# Fitting an antibody to the FGD6 PH domain

A lysine on a target loop, approached by both antibody chains, is the landmark of this site. The target is the PH domain of FYVE, RhoGEF and PH domain-containing protein 6 (FGD6), and the binder is an antibody Fv.

Target: DSSMSGYLYRSKGNKKPWKHFWFVIKNKVLYTYAASEDVAALESQPLLGFTVIQVKDENSESKVFQLLHKNMLFYVFKAEDAHSAQKWIEAFQEGTI

Starting design: VH: QVQLQQSGPRLVRPSQTLSLTCAISGDSVTNKYVSWSWIRQSPSRGLEWLGRTLVISGADNDYAVSVKSRITVNPDTSRNQFTLQLNSVTPEDTALYYCARLGLYGTDYYRAFAYWGQGTLVTVSS VL: QSALTQPASVSGSPGQSITISCTGTSSDVGFFSDVSWYQQHPDKAPKVLLYEDDERASGVSSRFSGSKSGNTASLTISGLQAEDQADYHCSSLATPETWVFGGGTKLTVL

Numbering is sequential along each chain, not a standard antibody scheme. Antibody residues are marked heavy or light; unmarked residues are the target's. That lysine is K70, and the site also includes hydrophobic M72, L73 and F74 and a basic loop carrying K12, K15 and K16. All structures and outcomes here are computed, and none has been measured.

## Heavy I56L + light E97T

Heavy I56 rests against K70 and N71, while light E97 hydrogen-bonds to H69 and forms a salt bridge with K70. What happens with leucine and threonine?

Result: The candidate ranks worse, so the starting design remains the running best. Heavy L56 keeps its neighbors, but light T97 only touches K70. The lost polar contacts may be responsible, though neither mutation is tested alone.

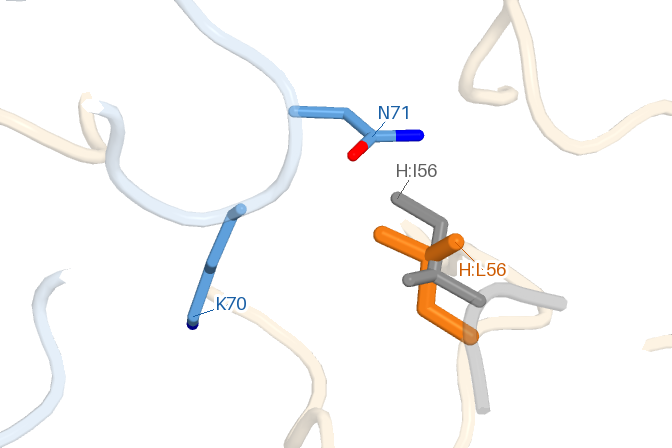
Heavy I56L beside K70 and N71, with the old side chain gray, the new one orange and target residues blue. In every panel, a dashed line is a polar contact in that particular model; the text goes by what most predictions agree on, which may be fewer bonds.

## Heavy L104I + heavy R111L + light E97D

Heavy L104 contacts N71 and M72, heavy R111 hydrogen-bonds to the L73 backbone, and light E97 engages H69 and K70. How do an isomer, a hydrophobe and a shorter acid fare?

Result: The calculation strongly disfavors them. Heavy I104 and light D97 keep their main contacts, whereas heavy L111 lies against M72 without the backbone bond. That loss may contribute, as may the disappearance of salt bridges to K16.

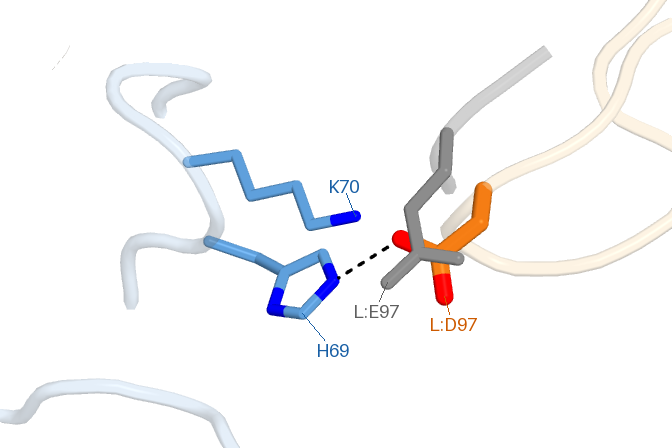
Light E97D with H69 and K70.

## Heavy Y110E + light F31R

Heavy Y110 touches M72 and bonds to the L73 backbone; light F31 leans on F74. What if both rings give way to charges?

Result: This candidate ranks higher and becomes the running best. Heavy E110 has no stable contact, while light R31 hydrogen-bonds to Q45 and light D54 gains a salt bridge to K16. These polar links may outweigh the lost contacts, but the credit cannot be divided.

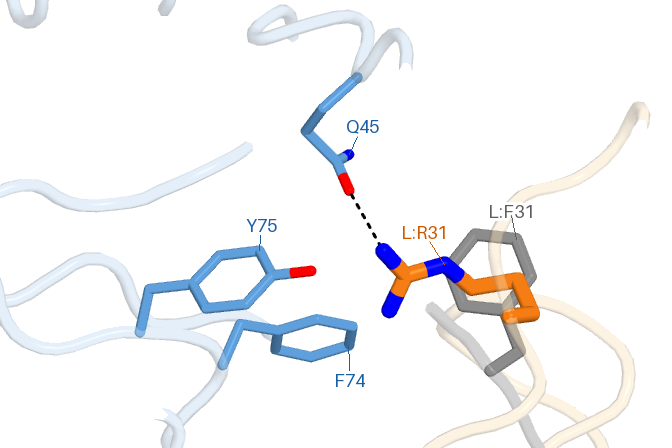
Light F31R with Q45, F74 and Y75.

## Light S33D

Light S33, in CDR-L1, makes no lasting contact with the target. Does an acid here matter?

Result: The predicted effect is positive, and the mutation is carried forward. Light D33 settles against K12 and K16, and light R31 gains a backbone hydrogen bond to K12. Negative charge plausibly suits this lysine-rich loop.

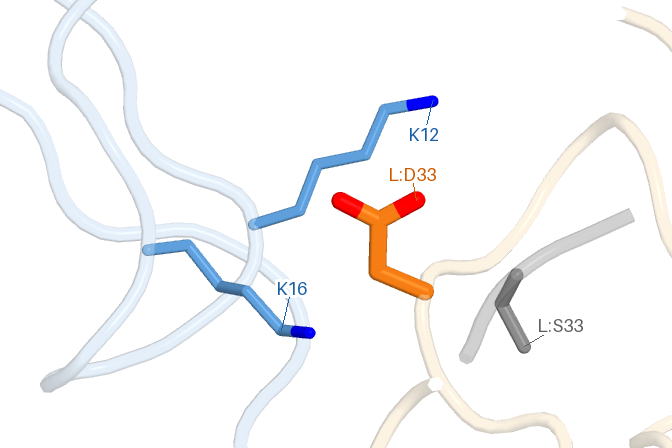
Light S33D with K12 and K16.

## Light E97D

Light E97, in CDR-L3, still touches and bonds to H69 and K70. What does shortening it do on its own?

Result: The ranking is about level, and the running best is unchanged. Light D97 loses packing but keeps the hydrogen bond and salt bridge, suggesting that the carboxylate matters more than its reach.

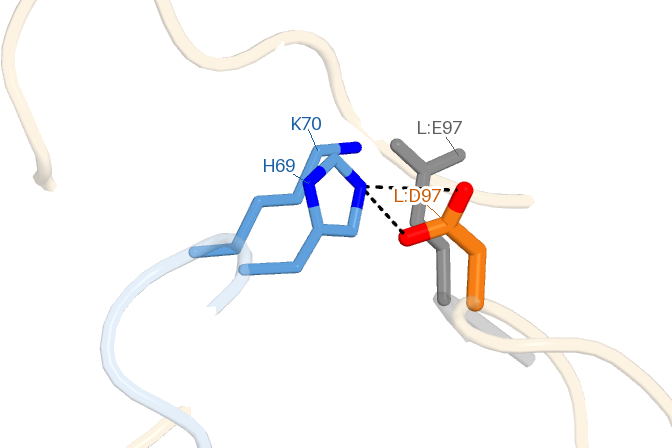
Light E97D beside H69 and K70.

## Heavy E110P + heavy R111G + light E97T

Heavy E110 has no steady partner, heavy R111 engages M72 and the L73 backbone, and light E97 holds H69 and K70. How do proline, glycine and threonine compare?

Result: They rank far lower. The model cannot place the antibody reliably, so contacts offer no explanation. Rigid proline beside flexible glycine might reshape CDR-H3.

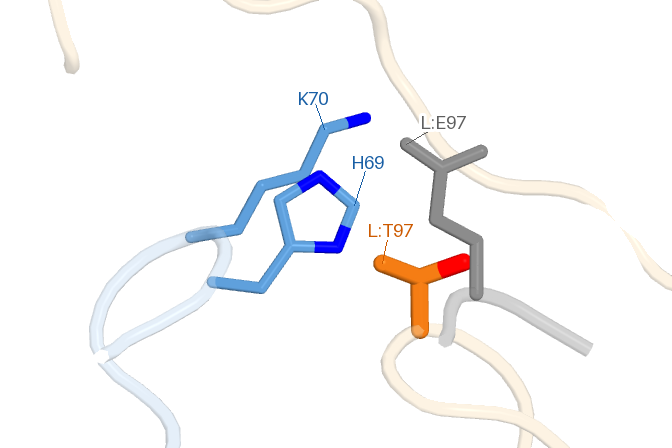
Light E97T with H69 and K70.

## Heavy L54I + heavy A59V + heavy Y105K

Heavy L54 and heavy A59 touch K70. Heavy Y105 lies against L68 and L73, hydrogen-bonds to Q66 and pairs backbones with N71. What follows from replacing all three?

Result: The calculation shows little preference, so the running best stays. Heavy I54 only grazes K70 and heavy V59 loses contact, but heavy K105 retains L68 and the N71 bond. That backbone bond needs no ring, which may explain some of the tolerance.

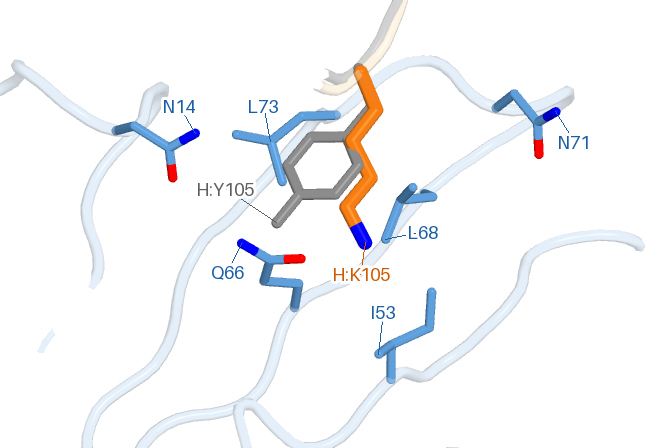
Heavy Y105K with Q66, L68, N71 and L73.

## Light R31Y + light L93Y

Light R31 bonds to K12 and Q45, and light L93 sits against F74. What do tyrosines bring?

Result: This is expected to be a much weaker binder. Light Y31 keeps the backbone bond to K12 but loses Q45, while light Y93 contacts M72 instead of F74. Either loss could be costly.

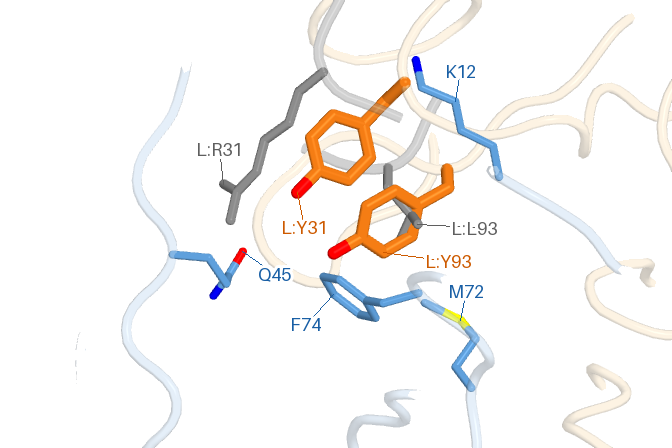
Light R31Y + light L93Y with K12, Q45, M72 and F74.

## Light F32W + light P96L + light E97D

Light F32 touches F74, light P96 touches F50 and F74, and light E97 engages H69 and K70. How do larger hydrophobes combine with the shorter acid?

Result: The candidate is favored by the calculation and becomes the running best. Light W32 adds Y75 and light L96 adds H69; light D97 keeps its H69 bond without the K70 salt bridge. Light R31 also gains bonds to E43 and the S44 backbone. Since light E97D alone is neutral, fuller coverage of the aromatic patch seems the likelier cause.

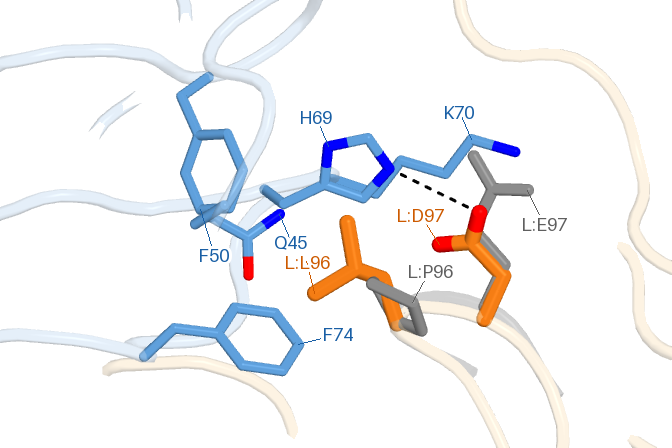
Light P96L + light E97D with F50, H69, K70 and F74.

## Light Y51F + light L96Q

Light Y51, in the framework, just brushes K15, while light L96 covers F50, H69 and F74. What if the first loses its hydroxyl and the second turns polar?

Result: The predicted effect is strongly negative. Neither new residue holds a steady contact, and light W32 leaves Y75. Glutamine probably suits the aromatic patch poorly, although the framework mutation may contribute.

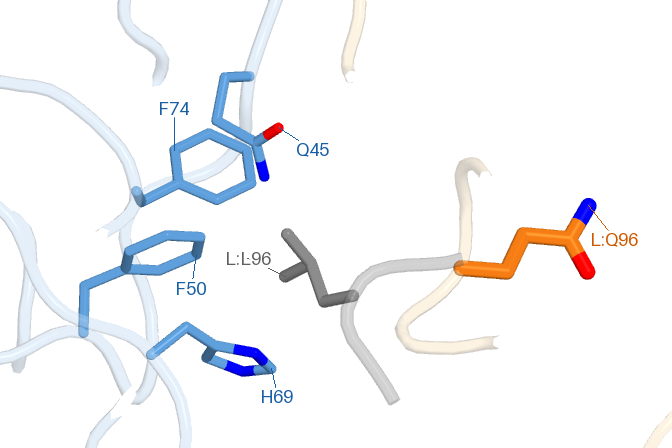
Light L96Q with F50, H69 and F74.

## Heavy R111Q

Heavy R111, in CDR-H3, lies along M72 and bonds to the L73 backbone. How does a shorter, neutral polar residue compare?

Result: Glutamine ranks far worse. It keeps M72 but loses the L73 bond. This lone mutation suggests that arginine's long reach and charged hydrogen-bond donor are important.

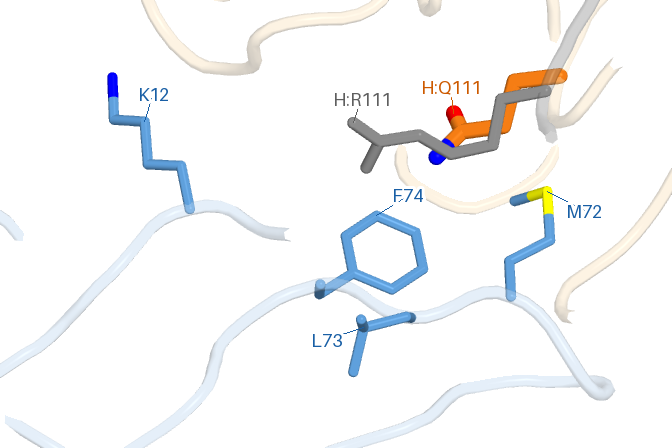
Heavy R111Q with M72, L73 and F74.

## Heavy L104T + light E52K + light D53W

Heavy L104 contacts N71 and M72. In CDR-L2, light E52 has a backbone bond to K16, which light D53 skims. What do threonine, lysine and tryptophan do here?

Result: The candidate is heavily disfavored, even though heavy T104 and light K52 add hydrogen bonds to the N71 and K12 backbones, respectively. The contacts do not readily explain this; making the surface more positive beside a basic loop is one possible cause.

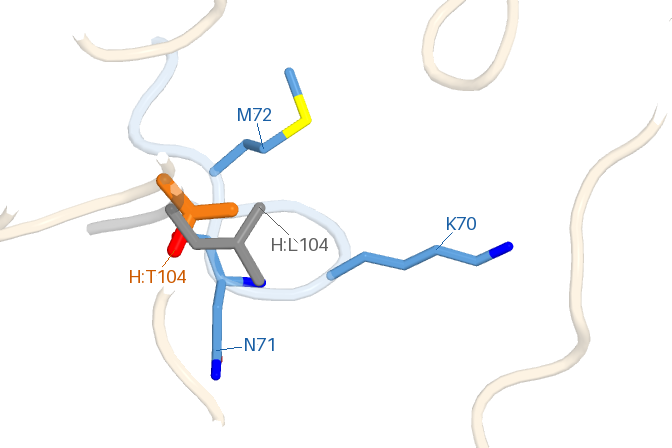
Heavy L104T with K70, N71 and M72.

## Light R31N + light L93H

Light R31 now bonds to K12, E43, S44, Q45 and Y75, and light L93 spans M72 and F74. Where do asparagine and histidine rank?

Result: They rank much lower. Light N31 bonds only to K12, and light H93 keeps M72 but loses F74. Both losses plausibly matter.

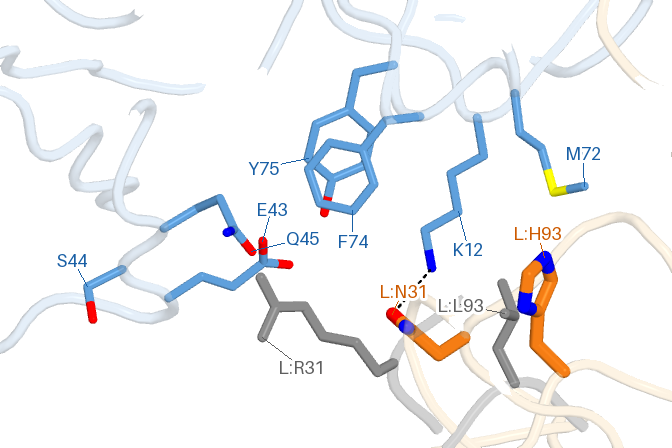
Light R31N + light L93H with K12, E43, Q45, M72 and F74.

## Light R31H

Light R31 pairs with E43 amid its hydrogen bonds, but also sits near the like charge of K12. What is the balance with histidine?

Result: A far weaker binder is expected. Light H31 makes only glancing contact with E43. Arginine's network apparently outweighs any repulsion from K12.

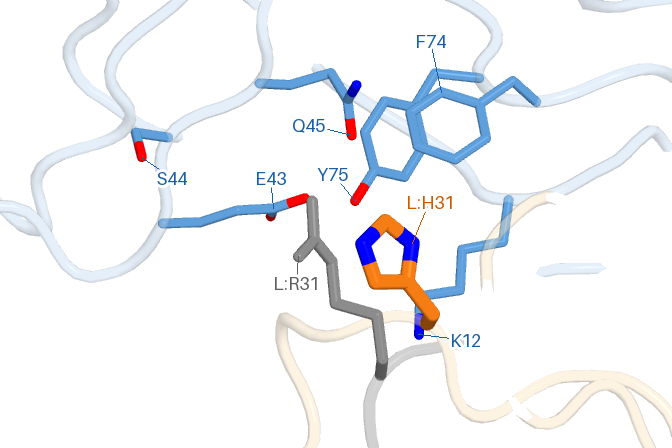
Light R31H with K12, E43, S44, Q45 and Y75.

## Heavy L54Q + heavy R111L

Heavy L54 rests on K70, and heavy R111 engages M72 and the L73 backbone. What if the first becomes polar and the second hydrophobic?

Result: The predicted effect is large and negative. Heavy Q54 gains a bond to the K70 backbone, but heavy L111 keeps only M72. As with heavy R111Q, the missing L73 bond is a likely cause.

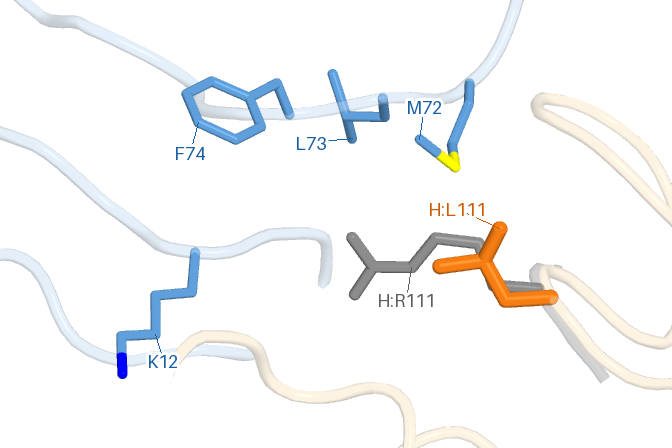
Heavy R111L with M72, L73 and F74.

## What the target wants

The overall best carries heavy Y110E + light F31R + light F32W + light S33D + light P96L + light E97D. It ranks far better than the start, with a confidently predicted interface.

Final design: VH: QVQLQQSGPRLVRPSQTLSLTCAISGDSVTNKYVSWSWIRQSPSRGLEWLGRTLVISGADNDYAVSVKSRITVNPDTSRNQFTLQLNSVTPEDTALYYCARLGLYGTDYERAFAYWGQGTLVTVSS VL: QSALTQPASVSGSPGQSITISCTGTSSDVGRWDDVSWYQQHPDKAPKVLLYEDDERASGVSSRFSGSKSGNTASLTISGLQAEDQADYHCSSLATLDTWVFGGGTKLTVL

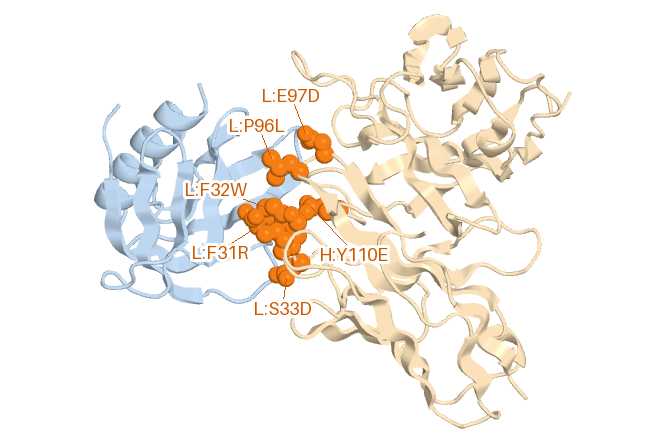
The final complex, with the target pale blue, the antibody pale orange and side chains that differ from the start as orange spheres.

The predictions most clearly favor arginine at heavy 111, reaching the L73 backbone, and at light 31, reaching E43, S44, Q45 and Y75. They also favor aspartate at light 33, beside the basic loop.

Combined mutations give less direct support for hydrophobic side chains around F74: tryptophan at light 32 and leucine at light 93 and light 96. Either acid at light 97 serves H69, while CDR-H2 and CDR-H3 hold K70 and N71, with some latitude at heavy 54, 59 and 105.

The calculations argue against replacing either arginine, putting polar side chains at light 93 or light 96, or removing acids near K12 and K16.